The target is a GTP-binding protein from Gammaproteobacteria, or possibly one domain of it: MSLPPHDFPHLVHELPEFRERIRVLQAEDAHFARLYERYLDVSRELHGLGQDGEPLTGQAAVLASRRVHLKGVLYEMLRGD

The starting design is a 78-residue minibinder: SKEREELIKKLIEKKIEFEEKILEALRKGNPKLVDLYLEIYKDFLKGARELVKDSPYFTESDDELIEAFRKAAEAQRQ

Co-folded model of the target and the binder:
Amino acid sequence: MSLPPHDFPHLVHELPEFRERIRVLQAEDAHFARLYERYLDVSRELHGLGQDGEPLTGQAAVLASRRVHLKGVLYEMLRGD
Amino acid sequence: SKEREELIKKLIEKKIEFEEKILEALRKGNPKLVDLYLEIYKDFLKGARELVKDSPYFTESDDELIEAFRKAAEAQRQ
């Protein structure tokens, strides 16, 4: 079970052209589903660190970079057929 | 090939596992362990790039993540 993000974009918002394929792979490909879960976890953690309006520092900057790289891996899985 | 696809999946899983270990070391405030794992991670990426030549999953964007980890570990030393 995942919580819907209110103020933080999730993968469908960033890659709207893949909306249906994201849904299908999340349901049917355990490898994709595991990586997508990691992406959601990092996204939630990053959102929590940014709620106070503080600049990104140390660990927050790492999480932001990791989120981008996880998105890149997921994008290549969505694109690679 | 099917063999190449299976290898790529395994390498991606190991890549993510290494990244999680580095992140955990950073969360625990252990920048020396972060540095150690980063060296191992860099060696792993070098091997993966040789094994799966031109795969989009093992690109120079990984070097950006390595730099982010390095900067975060350095900040902890202050």

The site is a mostly helical surface of the target, formed by residues from His31 to Glu45 and from Gly58 to Met77. All structures and outcomes here come from computational assessment of the interface, with no experiment behind them. Each mutant is built on, and compared with, the best design so far, called the reference. The first reference is the starting design, which has no reliably predicted position on the target.

What does Leu26→Gln do in the binder's first helix? The mutant ranks worse. The swap makes a hydrophobic side chain polar, but neither version docks convincingly, so no particular contact can be blamed.

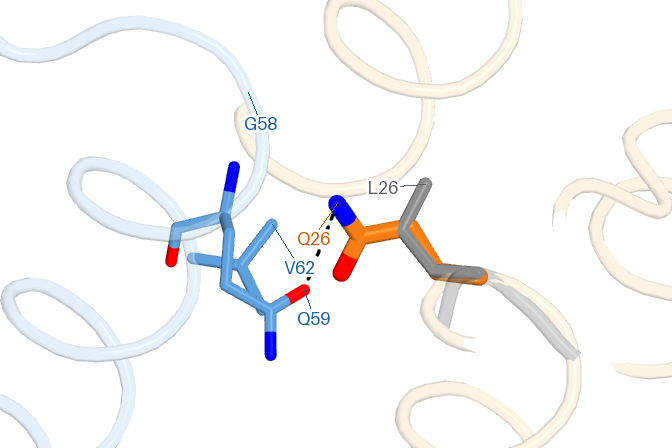
Leu26→Gln near target Gly58, Gln59 and Val62, with the old side chain gray, the new one orange and target residues blue. These views use one predicted model apiece and draw its polar contacts as dashes; the description keeps to bonds found in a majority of the models.

How does Ala68→Tyr fare in the third helix? It is computed to be unfavorable. A methyl group gives way to a large ring, yet the binder's placement stays uncertain and the contacts offer no explanation.

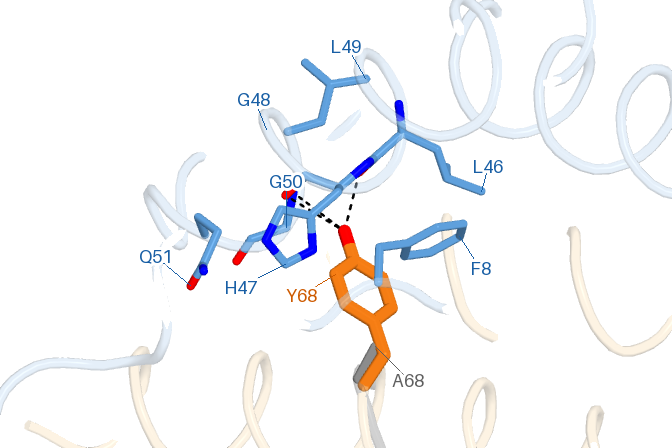
Ala68→Tyr near target Phe8 and Leu46 to Gln51, with the old binder laid onto the new pose.

What about Tyr57→His, in a binder loop? The modelled interaction gets weaker. Histidine is smaller and more polar than tyrosine, though without a dependable pose we cannot say whether that is the cause.

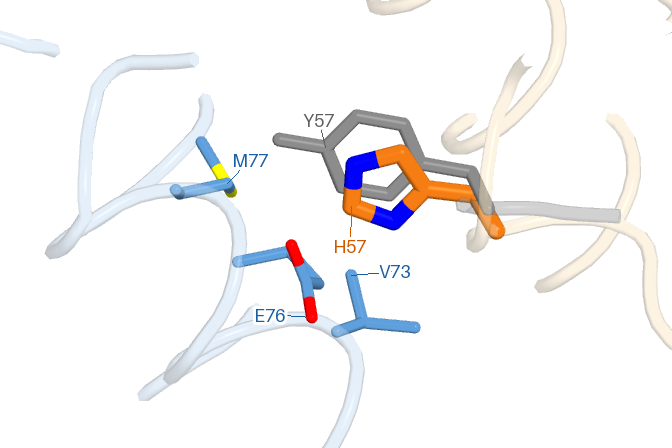
Tyr57→His beside target Val73, Glu76 and Met77.

What comes of Glu20→His + Ser61→Asn, in the first and third helices? The pair ranks worse. The binder still finds no settled position, and this mutant by itself cannot separate the two swaps.

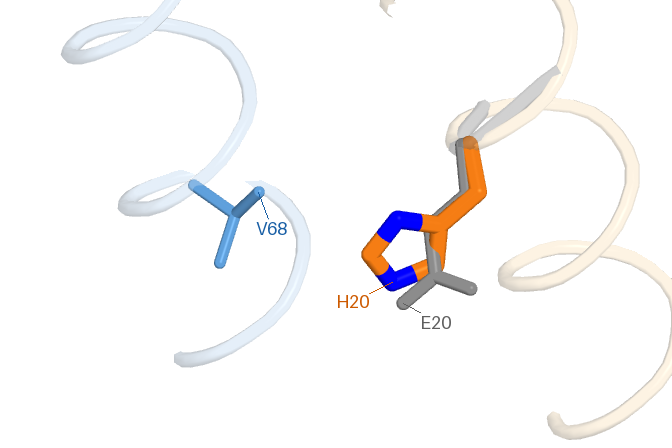
Glu20→His and target Val68, with the old binder laid onto the new pose.

And Ser61→Asn alone? The ranking is essentially unchanged, and the pose remains unresolved. This suggests that the previous loss came from Glu20→His, which removes a negative charge, or from the combination.

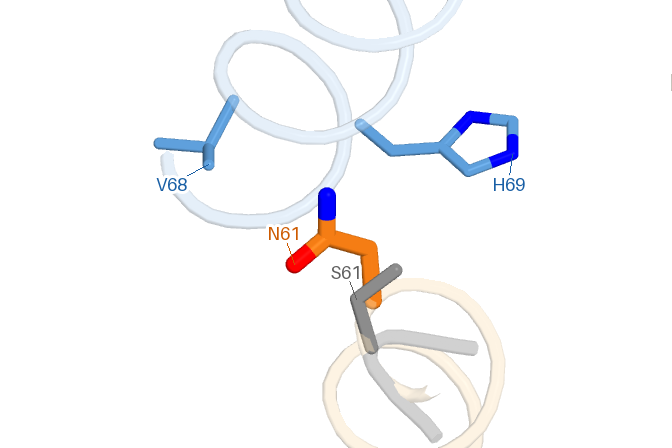
Ser61→Asn near target Val68 and His69.

How does the third helix take Glu64→Lys + Ala72→Ile? Together they are computed to be unfavorable. One reverses a charge and the other adds bulk, but no trustworthy complex emerges to show which matters.

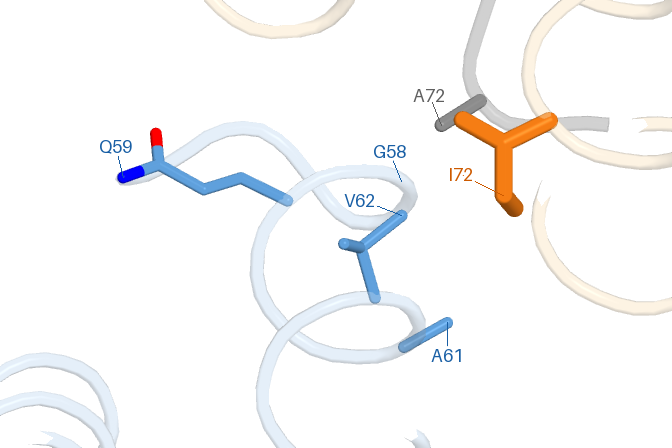
Ala72→Ile near target Gly58, Gln59, Ala61 and Val62.

What is the effect of Ile12→Asn in the first helix? This mutant ranks worse. Asparagine is less hydrophobic and less suited to a helix than isoleucine. Either could count against it, but there is no firm pose in which to check.

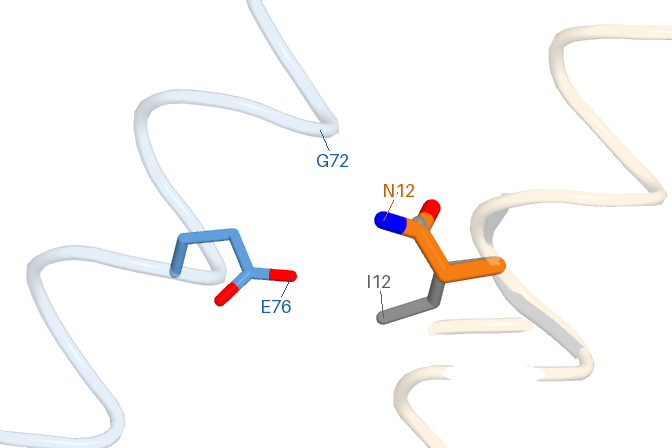
Ile12→Asn near target Gly72 and Glu76, with the old binder laid onto the new pose.

What happens with Ile16→Tyr, a turn further along? The modelled interaction gets stronger, and this mutant becomes the reference. Where the isoleucine version had no defined placement, Tyr16 rests against target Leu35, Arg38 and Leu70. A broad ring can cover the leucines and lie along the arginine's hydrocarbon stem, which plausibly anchors the binder.

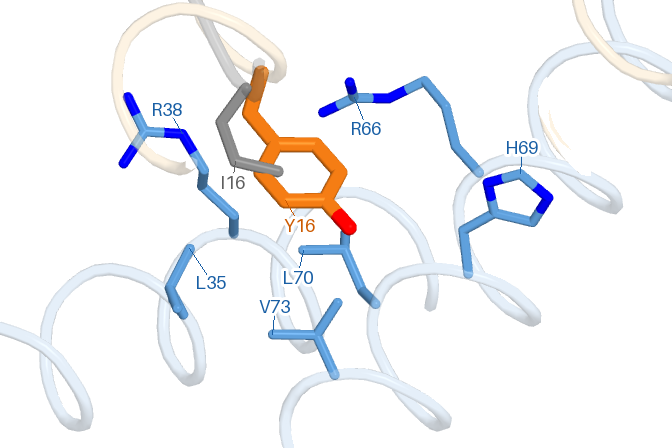
Ile16→Tyr among target Leu35, Arg38, Arg66, His69, Leu70 and Val73.

Does Glu19→Asp, also in the first helix, make a difference? It ranks worse. Glu19 lay against target Arg66 and formed a salt bridge with it, whereas with Asp19 the whole pose becomes uncertain. The charge is the same, so the likely problem is the reach lost with one methylene group.

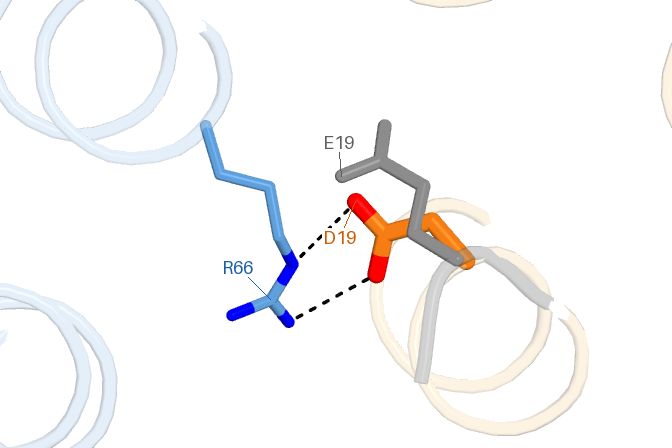
Glu19→Asp beside target Arg66.

Where does Tyr16→Lys + Ala72→Phe lead? The mutant ranks far worse. In the reference, Tyr16 covers target Leu35, Arg38 and Leu70, and Ala72 sits against target Gly58. The mutant has no reliable docking position. Lysine would bring positive charge next to Arg38, and phenylalanine may not fit where alanine did, so either swap could be responsible.

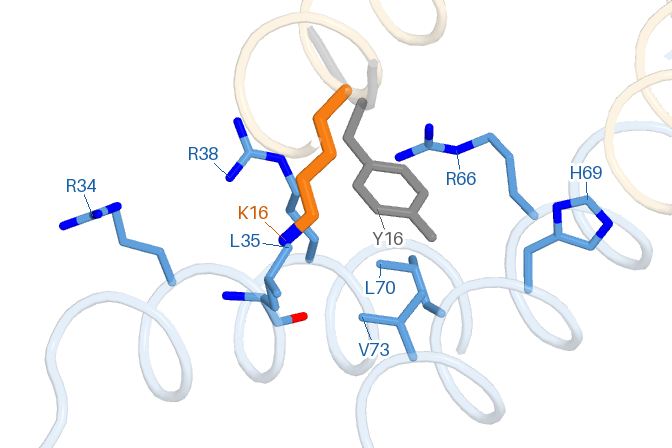
Tyr16→Lys near target Leu35, Arg38, Arg66 and Leu70, with the mutant laid onto the earlier design's pose.

How does Glu20→Asp + Ala68→Glu compare? The pair is computed to be favorable, and both swaps carry forward. Asp20 keeps the salt bridges that Glu20 made to target Arg38 and Arg66, while giving up the packing against Arg38. Glu68 touches target Val62, as alanine did. Extra negative charge may suit this arginine-rich surface, but the contacts show no clear gain, and neither swap can take the credit alone.

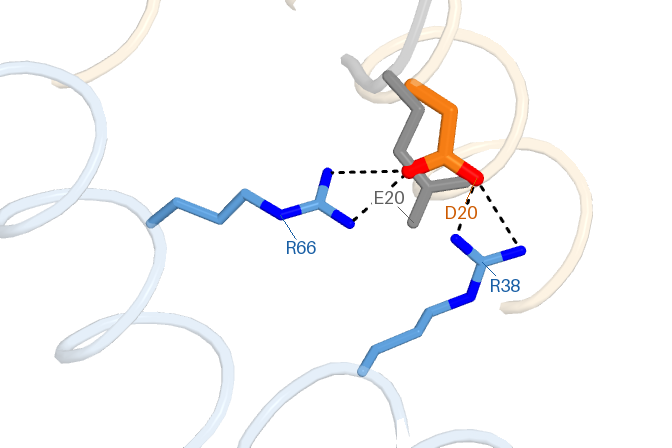
Glu20→Asp with target Arg38 and Arg66.

What does Glu13→Asp do in the first helix? It ranks better and joins the reference. Asp13 retains the hydrogen bond to target His31 and the salt bridge to target Arg34, though it no longer packs against His31. Meanwhile the backbone of binder Lys9 gains a hydrogen bond to His31. Perhaps the shorter acid lets this end of the helix settle more snugly.

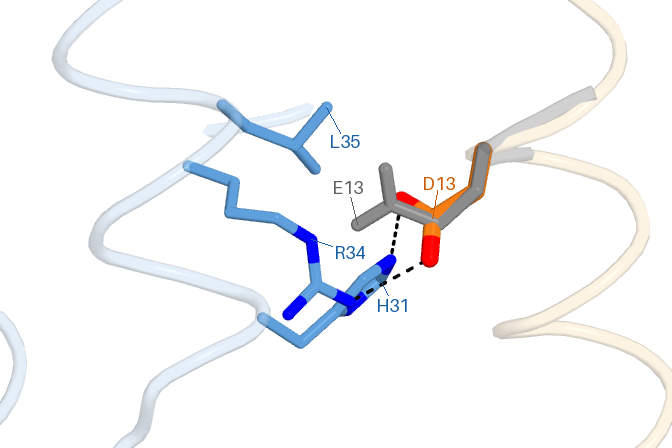
Glu13→Asp beside target His31, Arg34 and Leu35.

What follows from Asp62→Phe + Leu65→Lys in the third helix? The modelled interaction gets much weaker. Asp62 only grazed target His69, and Phe62 finds no lasting partner. Leu65 lay against target Val62 and Arg66, while Lys65 merely brushes target Ser65 and His69. Binder Pro56 also loses its contact with target Glu76, as does binder Glu68 with Val62. Putting a positive charge in place of a leucine near Arg66 is a plausible cause, although the swaps are not tested separately.

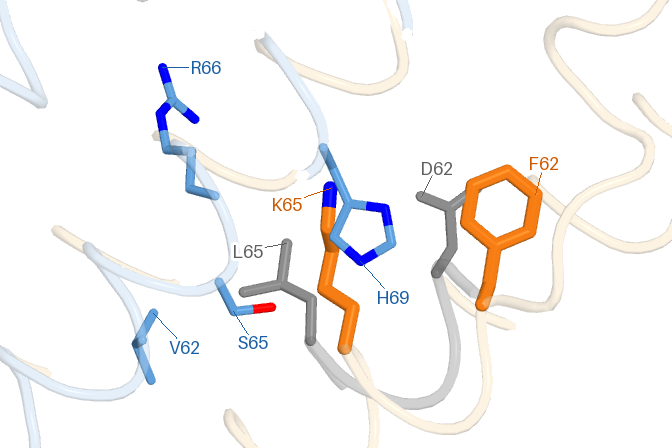
Leu65→Lys and Asp62→Phe near target Val62, Ser65, Arg66 and His69.

What about Glu17→Trp in the first helix? The swap is computed to be unfavorable. Tryptophan only skims target Arg38, just as glutamate did, and binder Leu65 loses its packing on target Val62. The large ring adds no useful contact, and it may shift the binder while removing an acid near the arginine.

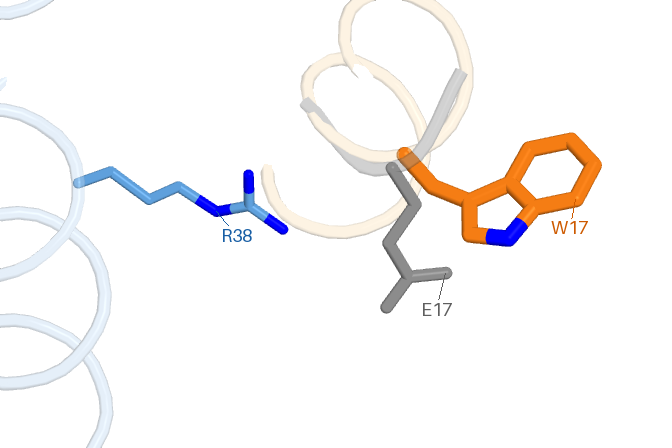
Glu17→Trp beside target Arg38.

How does Tyr16→Val + Glu68→Ala turn out? It ranks worse. Val16 still touches target Arg38, and its backbone hydrogen-bonds to target Arg66, but tyrosine's contacts with Leu35 and Leu70 are gone. Position 68 meets target Val62 either way. Elsewhere, binder Leu26 gains contact with Val62 as binder Leu65 loses it, and binder Tyr57 gains a hydrogen bond to the backbone of target Met77. The uncovered leucines probably outweigh these gains, though restoring Ala68 may contribute too.

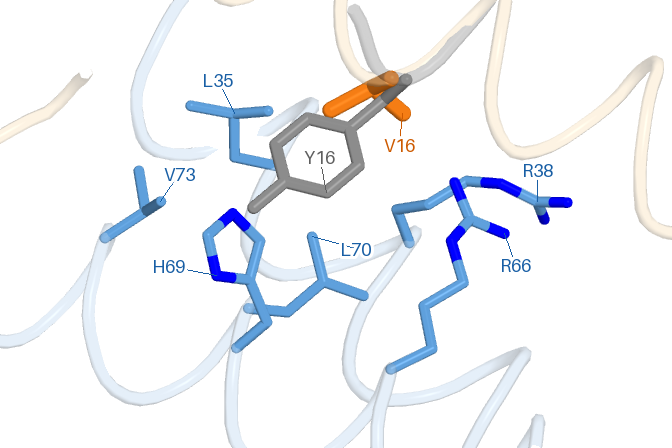
Tyr16→Val among target Leu35, Arg38, Arg66 and Leu70.

And Tyr16→Arg by itself? This is computed to be strongly unfavorable. The packing on target Leu35, Arg38 and Leu70 gives way to an undefined pose. Arginine is large, but it brings positive charge to a patch of leucines bordered by the target's own arginines. Taken with the isoleucine, lysine and valine versions, this suggests that position 16 needs a broad, uncharged side chain.

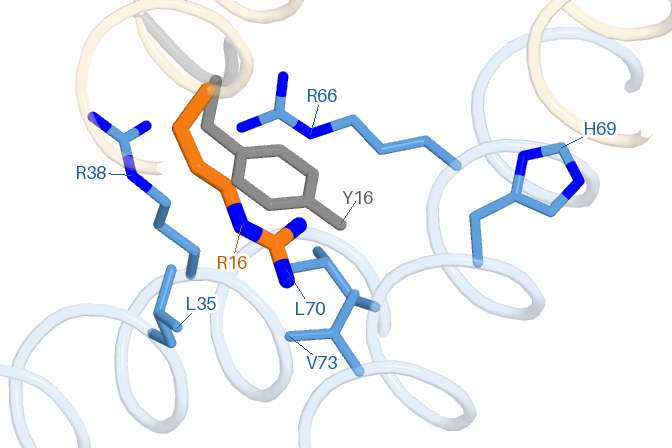
Tyr16→Arg near target Leu35, Arg38, Arg66 and Leu70, with the mutant laid onto the earlier design's pose.

What does Glu19→Gln bring? The modelled interaction gets stronger, and the swap is kept. A hydrogen bond replaces the salt bridge to target Arg66, and binder Tyr57 gains a hydrogen bond to the backbone of target Met77. Glutamine keeps the length that aspartate lacked, so reach seems to matter more than charge here. Neighboring Asp20 already supplies Arg66 with an acid.

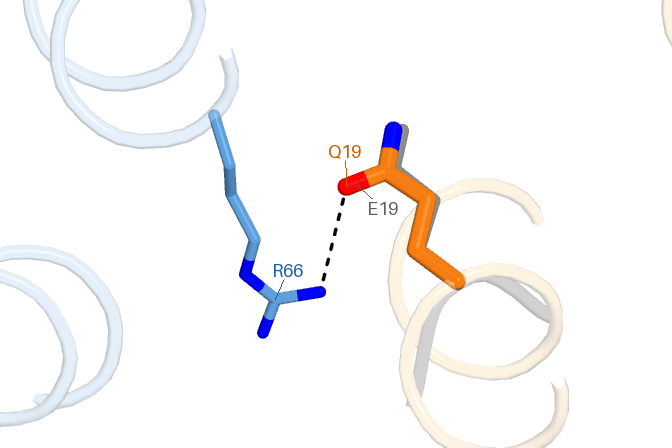
Glu19→Gln beside target Arg66.

What is the result of Lys9→Arg in the first helix? The mutant ranks about the same, so the reference keeps Lys9. Arginine preserves the backbone hydrogen bond and the packing with target His31 and adds a salt bridge to target Asp29. Binder Tyr16 also picks up contact with target Val73. These additions bring no clear predicted benefit, perhaps because a salt bridge at the edge of an interface competes with water.

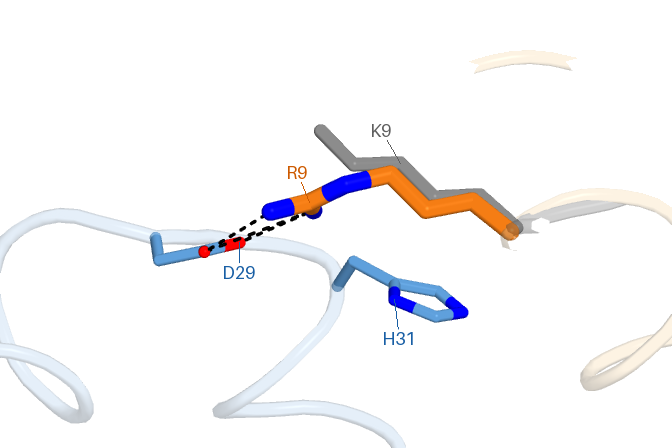
Lys9→Arg beside target Asp29 and His31.

The best design overall carries Glu13→Asp + Ile16→Tyr + Glu19→Gln + Glu20→Asp + Ala68→Glu. It ranks far better than the start, and its interface is confidently predicted: SKEREELIKKLIDKKYEFQDKILEALRKGNPKLVDLYLEIYKDFLKGARELVKDSPYFTESDDELIEEFRKAAEAQRQ

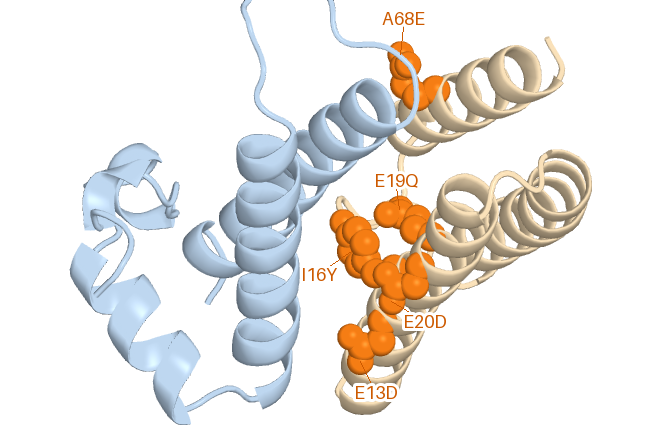
The final complex, with the target pale blue, the binder pale orange and the side chains that differ from the start as orange spheres.

For this target, the predictions favor a first helix with an aromatic anchor, Tyr16, over target Leu35, Arg38 and Leu70. Around it they favor acids facing the target's arginines: Asp13 for Arg34 and nearby His31, and Asp20 for Arg38 and Arg66. Position 19 does best with a long, neutral hydrogen-bonding side chain that reaches Arg66. Along the same helix, Lys9 meets target His31, Ile12 lies against His31 and Leu35, Leu23 covers Val62, Leu63 and Arg66, and Arg27 pairs with Glu45.

The rest of the modelled interface is mostly packing. Binder Leu65, Glu68 and Phe69 gather around target Val62, and the small Ala72 sits against target Gly58. In the binder's loop, Pro56 touches target Glu76, while Tyr57 lies against Val73, Glu76 and Met77. The predictions argue against positive charge at binder position 16, a shortened side chain at 19 and tryptophan at 17. With less certainty, because those swaps came in pairs, they also discourage a small residue at 16, loss of the acid at 20, lysine at 65 and bulk at 72.